Nanobody variants against a bacterial plasmid stabilization protein

An aspartate on one helix of the target, a bacterial plasmid stabilization protein, stood out in the site, where its neighbors included three CDR2 residues of the starting nanobody. All structures and binding effects described here were predicted by computer, and none was measured at the bench.

Target sequence: MYEVSVAHEAEKYYKKQDKDTKRRINKCIDNLTKEPFFGPHIKKLHGELEGKHRYEVGGIRIVYEVSSKSKTVDIKAIRSRGDVYKR

Starting nanobody: QVQLVESGGGLVQPGGSLRLSCAASGFSFLFSAMTWVRQAPGKGPEWIAVILLGDTIYRTDSTKGRFTISRDNAKNTLYLQMTSLKPEDTALYYCAKLSLATGRLDYRGPGTQVTVSS

Predicted structure:
Amino acid sequence: MYEVSVAHEAEKYYKKQDKDTKRRINKCIDNLTKEPFFGPHIKKLHGELEGKHRYEVGGIRIVYEVSSKSKTVDIKAIRSRGDVYKR
Amino acid sequence: QVQLVESGGGLVQPGGSLRLSCAASGFSFLFSAMTWVRQAPGKGPEWIAVILLGDTIYRTDSTKGRFTISRDNAKNTLYLQMTSLKPEDTALYYCAKLSLATGRLDYRGPGTQVTVSS
Repeated sequence: MYEVSVAHEAEKYYKKQDKDTKRRINKCIDNLTKEPFFGPHIKKLHGELEGKHRYEVGGIRIVYEVSSKSKTVDIKAIRSRGDVYKR
Repeated sequence: QVQLVESGGGLVQPGGSLRLSCAASGFSFLFSAMTWVRQAPGKGPEWIAVILLGDTIYRTDSTKGRFTISRDNAKNTLYLQMTSLKPEDTALYYCAKLSLATGRLDYRGPGTQVTVSS
């Protein structure tokens, strides 16, 4: 399985979310510790985001990298659908 | 400055219940896998259960159905609810941060003694 590291700005975003959103993000991260490369919710990113992946389910979007040397999923950004549609 | 401090152990009769607590500080409890391990006199350590960020639990077969691991991320606290206790559950119980990458413990507490006896 993979260890988890969370970028400072992603942790700040996470801490501002309500309990239900935090639980949903936690489940996403738990799934990434088991399988960070392949699955219906995972997309490998390209171009400016080369080397990164996107996990997206139920309005939660996580951008992350995987370090094979340390066997770590490095969470770079977390967003929820509510943030995207708020104006 | 990492600290893990267990509490809630003690002497209990067979069939009894206990709830162990583990207060954590000095590391990112929120994003850490946490585990309970026990060690009986003259035996090696035995893992009991692992909890990921709150939704995924792995349990050993020997205590399955009697012991429940849980966490409260707002309080940085790990719990072990023990029921239907047996004399063979007598051990030092300690909480630890588990490295999912290596399978080893990054940090562990000093433990709390559970003694199940008539």

Numbering is sequential along each chain and follows no antibody scheme. The aspartate, target D30, met binder L52, L53 and T56. In CDR1, binder L30 and F31 lay against target Y14, while CDR3 reached the target's first three residues, along with its T33 and K71. Each variant was a single replacement in the parent, meaning the best nanobody up to that point.

(1) D106L replaced a CDR3 aspartate that sat near the like charge of target E3. The variant was predicted to bind more weakly than the parent and was set aside. No reliable pose emerged. Removing an apparent repulsion did not help, and the contacts did not explain why.

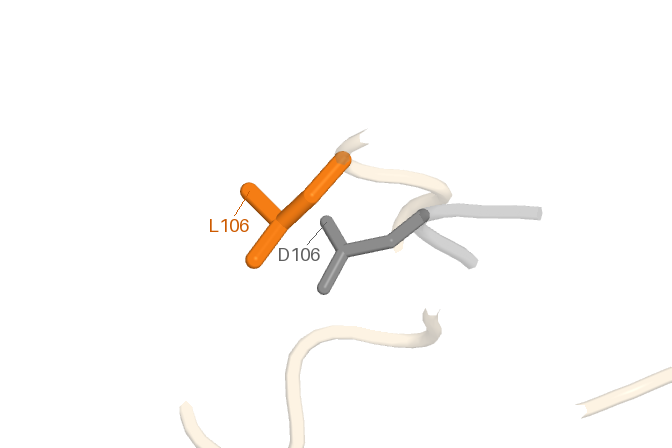
Binder D106L is shown with the old side chain in gray and the new one in orange, with no target residue (blue in the close-ups) near enough to be drawn. Dashes in these pictures mark polar contacts in a single prediction; the discussion ignores those that don't recur across predictions.

(2) D55F put an aromatic ring in place of a CDR2 aspartate that only grazed target K27 and D30. Its modelled effect was to weaken binding, so D55 stayed. The variant could not be placed on the target with confidence. A large hydrophobic group may have been a poor match for this charged stretch of helix.

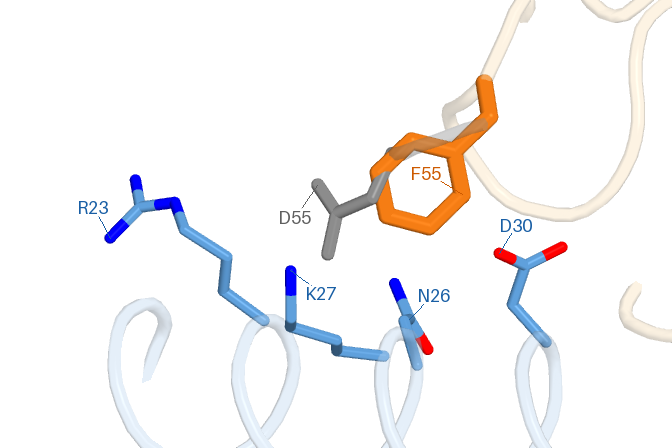
Binder D55F is shown with target R23, N26, K27 and D30.

(3) L53P changed a CDR2 leucine that rested on target I29 and made a backbone hydrogen bond to target D30. It was a predicted loss for binding, with no dependable pose, and was dropped. Proline has no amide hydrogen and restricts the backbone, so it may have broken that bond or bent the loop.

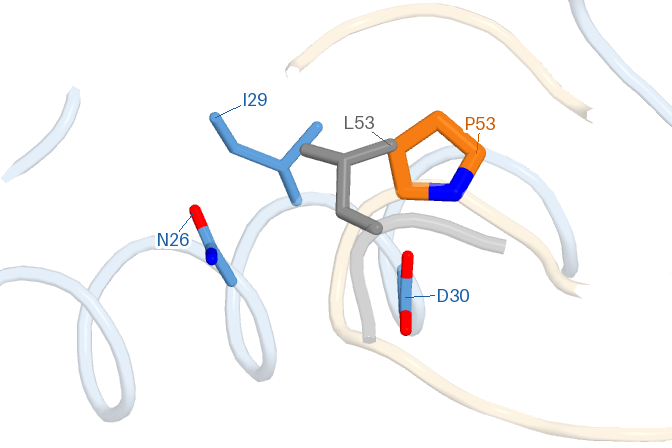
Binder L53P is laid onto the parent's pose beside target N26, I29 and D30.

(4) L53F enlarged the same leucine, next to target I29 and D30. This variant was computed to be the weaker binder, and the parent stood. Its placement was uncertain, but a rigid ring plausibly needed more room than the helix surface allowed.

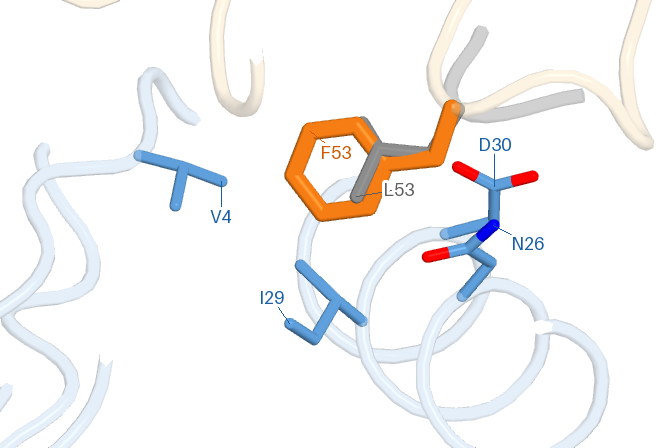
Binder L53F is shown with target V4, N26, I29 and D30.

(5) S99E placed an acid in CDR3, where serine had lightly touched target E3. The replacement was predicted to weaken binding and was not kept. No clear binding geometry resulted. Repulsion was a likely cause, since target E3 already had one acid nearby in binder D106.

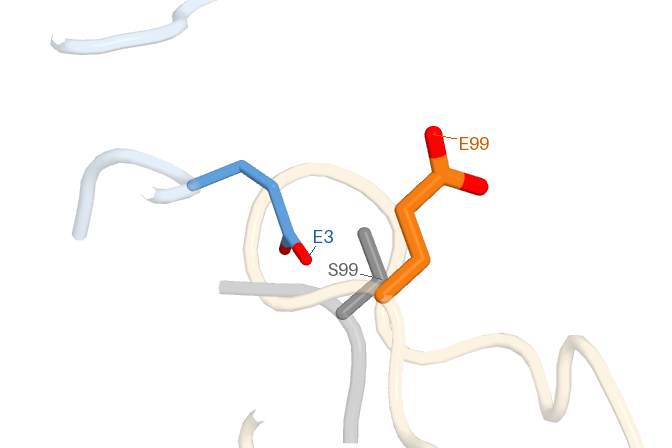
Binder S99E is shown with target E3.

(6) L30F exchanged the CDR1 leucine lying against target Y14 for phenylalanine. It was a computed loss for binding, leaving the parent unchanged. The pose was too uncertain to assign contacts. A purely hydrophobic ring may have suited this spot poorly, with the charged target residues E11 and K15 close by.

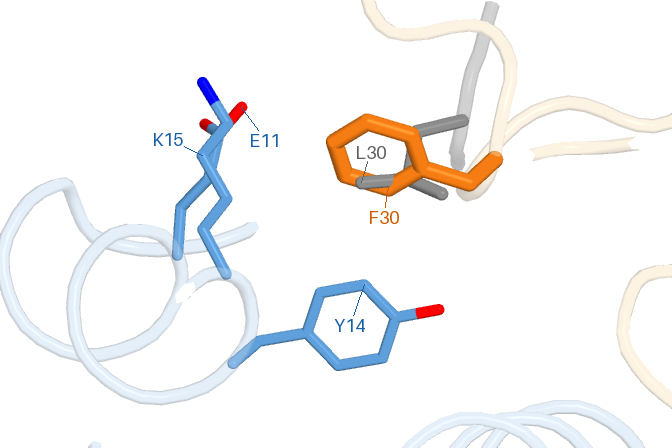
Binder L30F is shown with target E11, Y14 and K15.

(7) L53T put threonine in place of the leucine that contacted target I29 and bonded through its backbone to target D30. The variant was predicted to be a far stronger binder and became the parent. The T53 side chain hydrogen-bonded to target D30 and to the backbone of target N26, while its own backbone bonded to both residues. Binder T56 also gained packing against target D30. A small side chain with a hydroxyl probably let the loop sit close to the helix and satisfy polar groups that leucine, phenylalanine and proline could not.

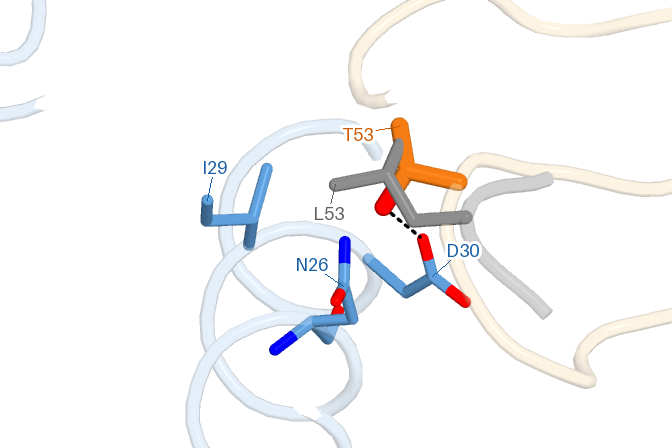
Binder L53T is shown with target N26, I29 and D30.

(8) L30Y introduced tyrosine where the binder's leucine had leaned on target Y14. Its computed effect was to strengthen binding, and it was carried forward with T53. Binder Y30 kept the Y14 contact, packed against and hydrogen-bonded to target E11, and made a backbone hydrogen bond to target N26. Binder S28 gained a hydrogen bond to target E11 as well. The hydroxyl likely gave the ring a polar anchor that phenylalanine lacked, although L30F had been made in a different parent, so the comparison did not isolate that group.

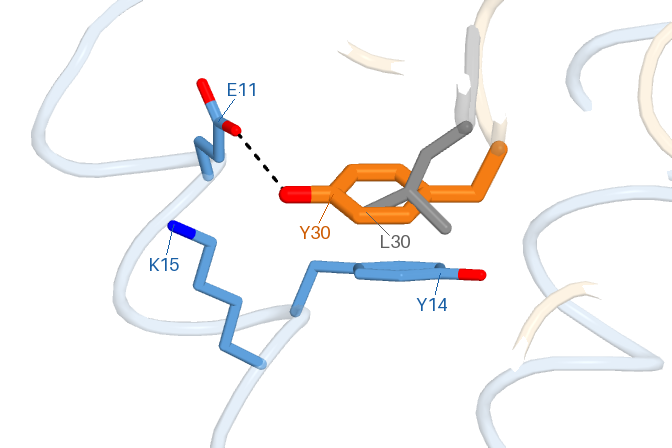
Binder L30Y is shown with target E11, Y14 and K15.

(9) T56R replaced a CDR2 threonine that lay against target D30 and hydrogen-bonded to it through both side chain and backbone. It was a large predicted loss for binding, and T56 was retained. No trustworthy pose was found. Arginine can pair with aspartate, but here it was probably too long to reproduce threonine's close bonds, and target K34 may have repelled it.

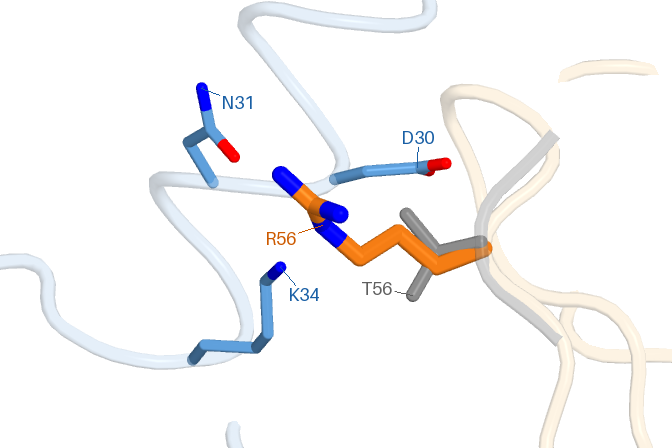
Binder T56R is laid onto the parent's pose beside target D30, N31 and K34.

(10) F31L shortened the CDR1 phenylalanine nestled among target V6, E11, Y14 and I29. The variant was modelled as a far weaker binder and was discarded. It had no well-defined position on the target. Leucine kept the hydrophobic character but presumably could not span the patch as the broad, flat ring had.

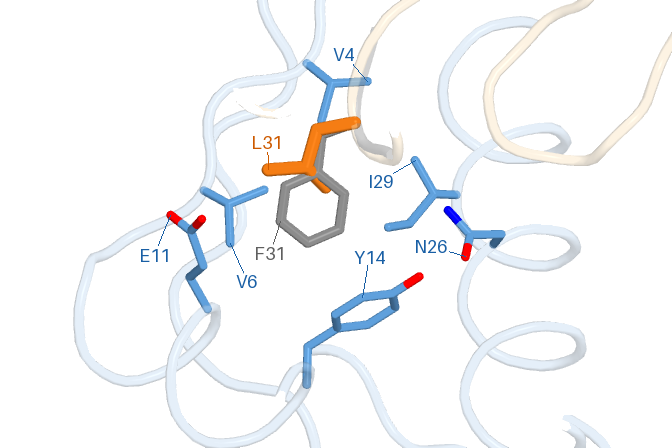
Binder F31L is laid onto the parent's pose among target V4, V6, E11, Y14, N26 and I29.

(11) T53L restored the starting leucine where threonine had hydrogen-bonded to target N26 and D30. The reversal was predicted to weaken binding greatly, so T53 remained. The complex could no longer be modelled with confidence, which suggested that binder Y30 could not make up for losing the small polar side chain in CDR2.

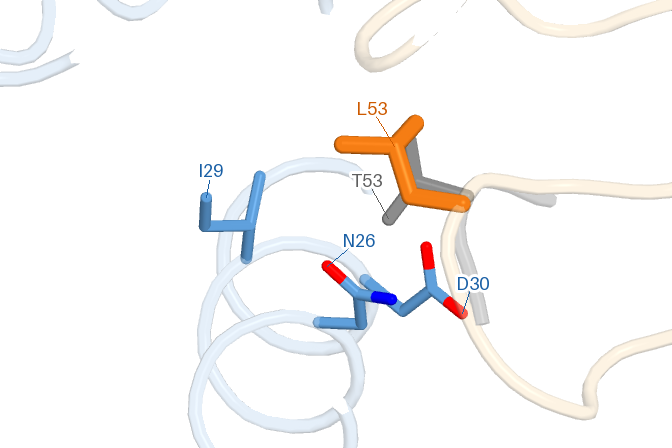
Binder T53L is shown with target N26, I29 and D30.

(12) T53P substituted proline for that same threonine, the partner of target N26 and D30. It was a large computed loss for binding and was not adopted. The pose was unresolved. Proline removed both the hydroxyl and the backbone amide hydrogen, probably undoing several hydrogen bonds at once.

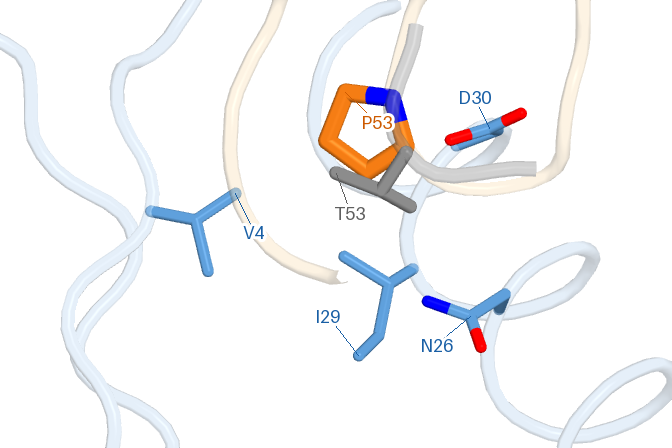
Binder T53P is laid onto the parent's pose beside target V4, N26, I29 and D30.

(13) F31V put a short, branched side chain where the ring had contacted target V6, E11, Y14 and I29. The variant was expected to bind far more weakly than the parent, which kept F31. No credible arrangement of the complex emerged. Like leucine, valine likely left too much of the patch uncovered.

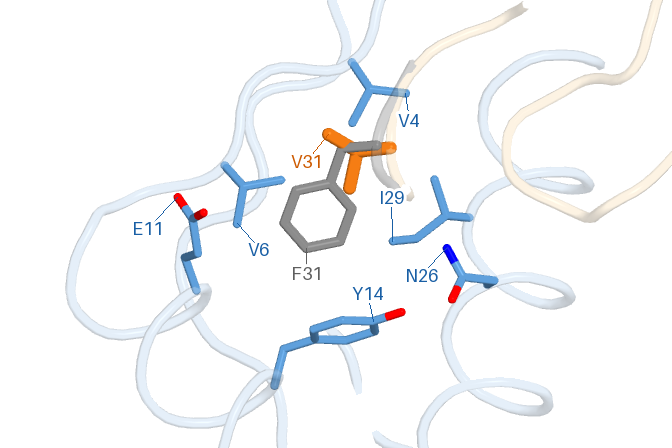
Binder F31V is laid onto the parent's pose among target V4, V6, E11, Y14, N26 and I29.

(14) S99N gave a neutral amide to the CDR3 position where serine had brushed target E3. Its predicted effect was to strengthen binding, and N99 joined Y30 and T53 in the parent. Asparagine also made only glancing contact with target E3, so the contacts did not account for the gain. Unlike glutamate it added no negative charge, and it may have helped the loop hold its shape.

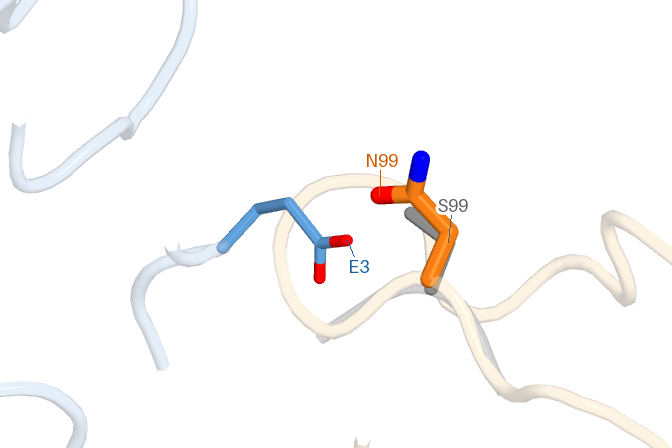
Binder S99N is shown with target E3.

(15) F31L was made in the N99 parent, where phenylalanine still sat against target V6, E11, Y14 and I29. It was again a large modelled loss for binding and was left behind. As before, no reliable pose formed. The change in CDR3 had apparently done nothing to relieve the need for the ring in CDR1.

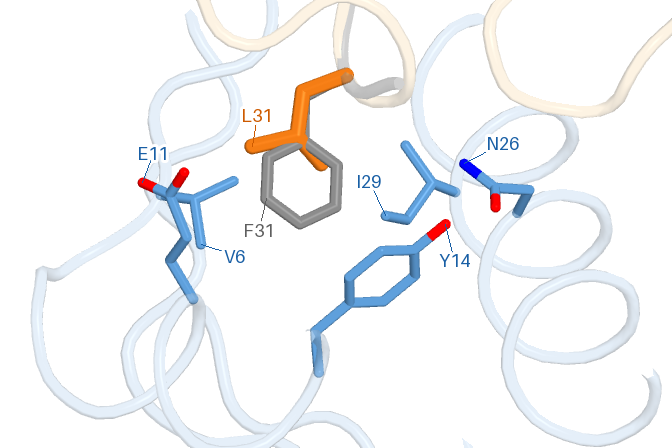
Binder F31L is laid onto the parent's pose among target V6, E11, Y14, N26 and I29.

(16) D55G removed the side chain of a CDR2 aspartate that by then made a backbone hydrogen bond to target D30, close to that residue's like charge. The variant was predicted to be much the weaker binder, and D55 was kept. Glycine made no consistent contact with the target. Three other interactions disappeared: binder L52 against target M1, the hydrogen bond from binder T53 to the side chain of target N26, and binder T56 against target D30. This spread suggested that flexible glycine had loosened the loop, at a cost greater than any relief from repulsion.

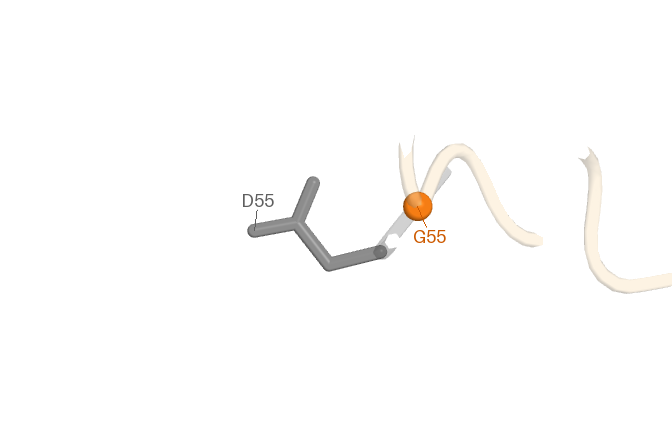
Binder D55G is shown with the parent laid onto the variant's pose and no target residue near enough to be drawn.

(17) T53P was made in the N99 parent, whose threonine held the same hydrogen bonds to target N26 and D30. Its computed effect was to weaken binding sharply, and the parent stood. The binding geometry was again uncertain. Proline had now fared poorly here in three backgrounds, consistent with a need for hydrogen bond donors or for a backbone shape it could not adopt.

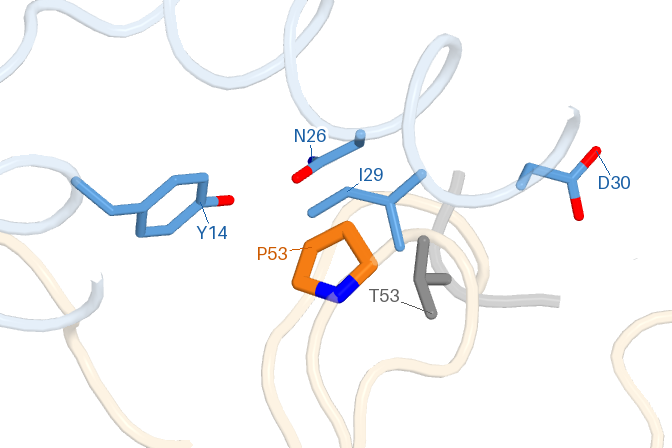
Binder T53P is shown with target Y14, N26, I29 and D30.

(18) Y30Q replaced the CDR1 tyrosine that lay against target E11 and Y14, hydrogen-bonded to E11, and bonded through its backbone to target N26. It was a large predicted loss for binding, so Y30 stayed. No convincing pose was obtained. Glutamine could donate a hydrogen bond but had no ring, the converse of phenylalanine, which suggested that the position favored both features together.

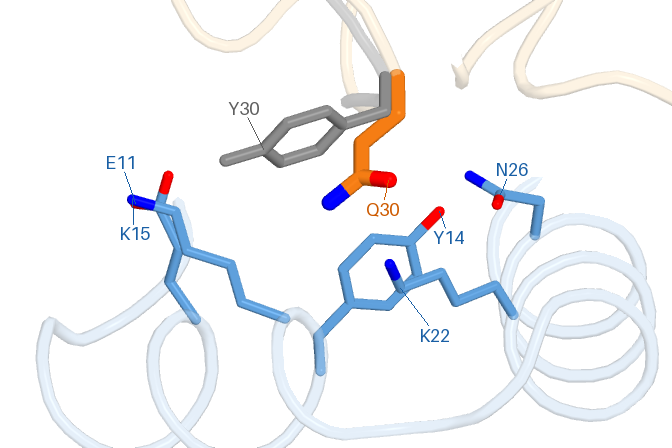
Binder Y30Q is laid onto the parent's pose beside target E11, Y14, K15, K22 and N26.

The best design overall was L30Y/L53T/S99N. It was predicted to bind far more strongly than the starting nanobody, and its interface was modelled with confidence.

Final nanobody: QVQLVESGGGLVQPGGSLRLSCAASGFSFYFSAMTWVRQAPGKGPEWIAVILTGDTIYRTDSTKGRFTISRDNAKNTLYLQMTSLKPEDTALYYCAKLNLATGRLDYRGPGTQVTVSS

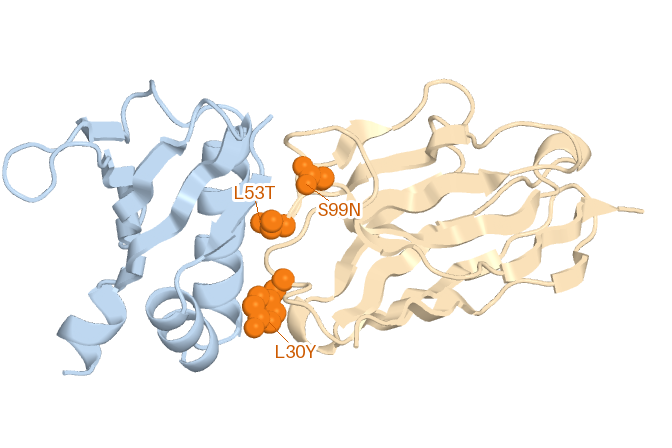
The whole final complex is shown with the target in pale blue, the binder in pale orange and the side chains of L30Y/L53T/S99N as orange spheres.

Around target N26 and D30, the predictions favored a compact, polar CDR2. Every backbone from binder T53 through T56 hydrogen-bonded to target D30, as did both threonine side chains. Threonine was preferred at binder positions 53 and 56, and aspartate at 55 despite its charge. Around target E11 and Y14, the predictions favored two aromatic residues in CDR1: tyrosine at 30, for packing combined with a hydrogen bond, and phenylalanine at 31, to reach across to target V6 and I29.

In CDR3, neutral asparagine was the favored residue at 99. Binder K97 formed a salt bridge with target E3, L100 lay against target M1, Y2 and T33, and A101 met target K71, while L52 and Y58 of CDR2 covered target M1. Those five binder positions were never varied, so their preferences remained unknown. The predictions argued against proline or bulky hydrophobic residues at binder position 53, glycine or phenylalanine at 55, arginine at 56, smaller aliphatic residues at 31, phenylalanine or glutamine at 30, and glutamate at 99. They also gave no support to removing binder D55 or D106 merely because it lay near a target acid.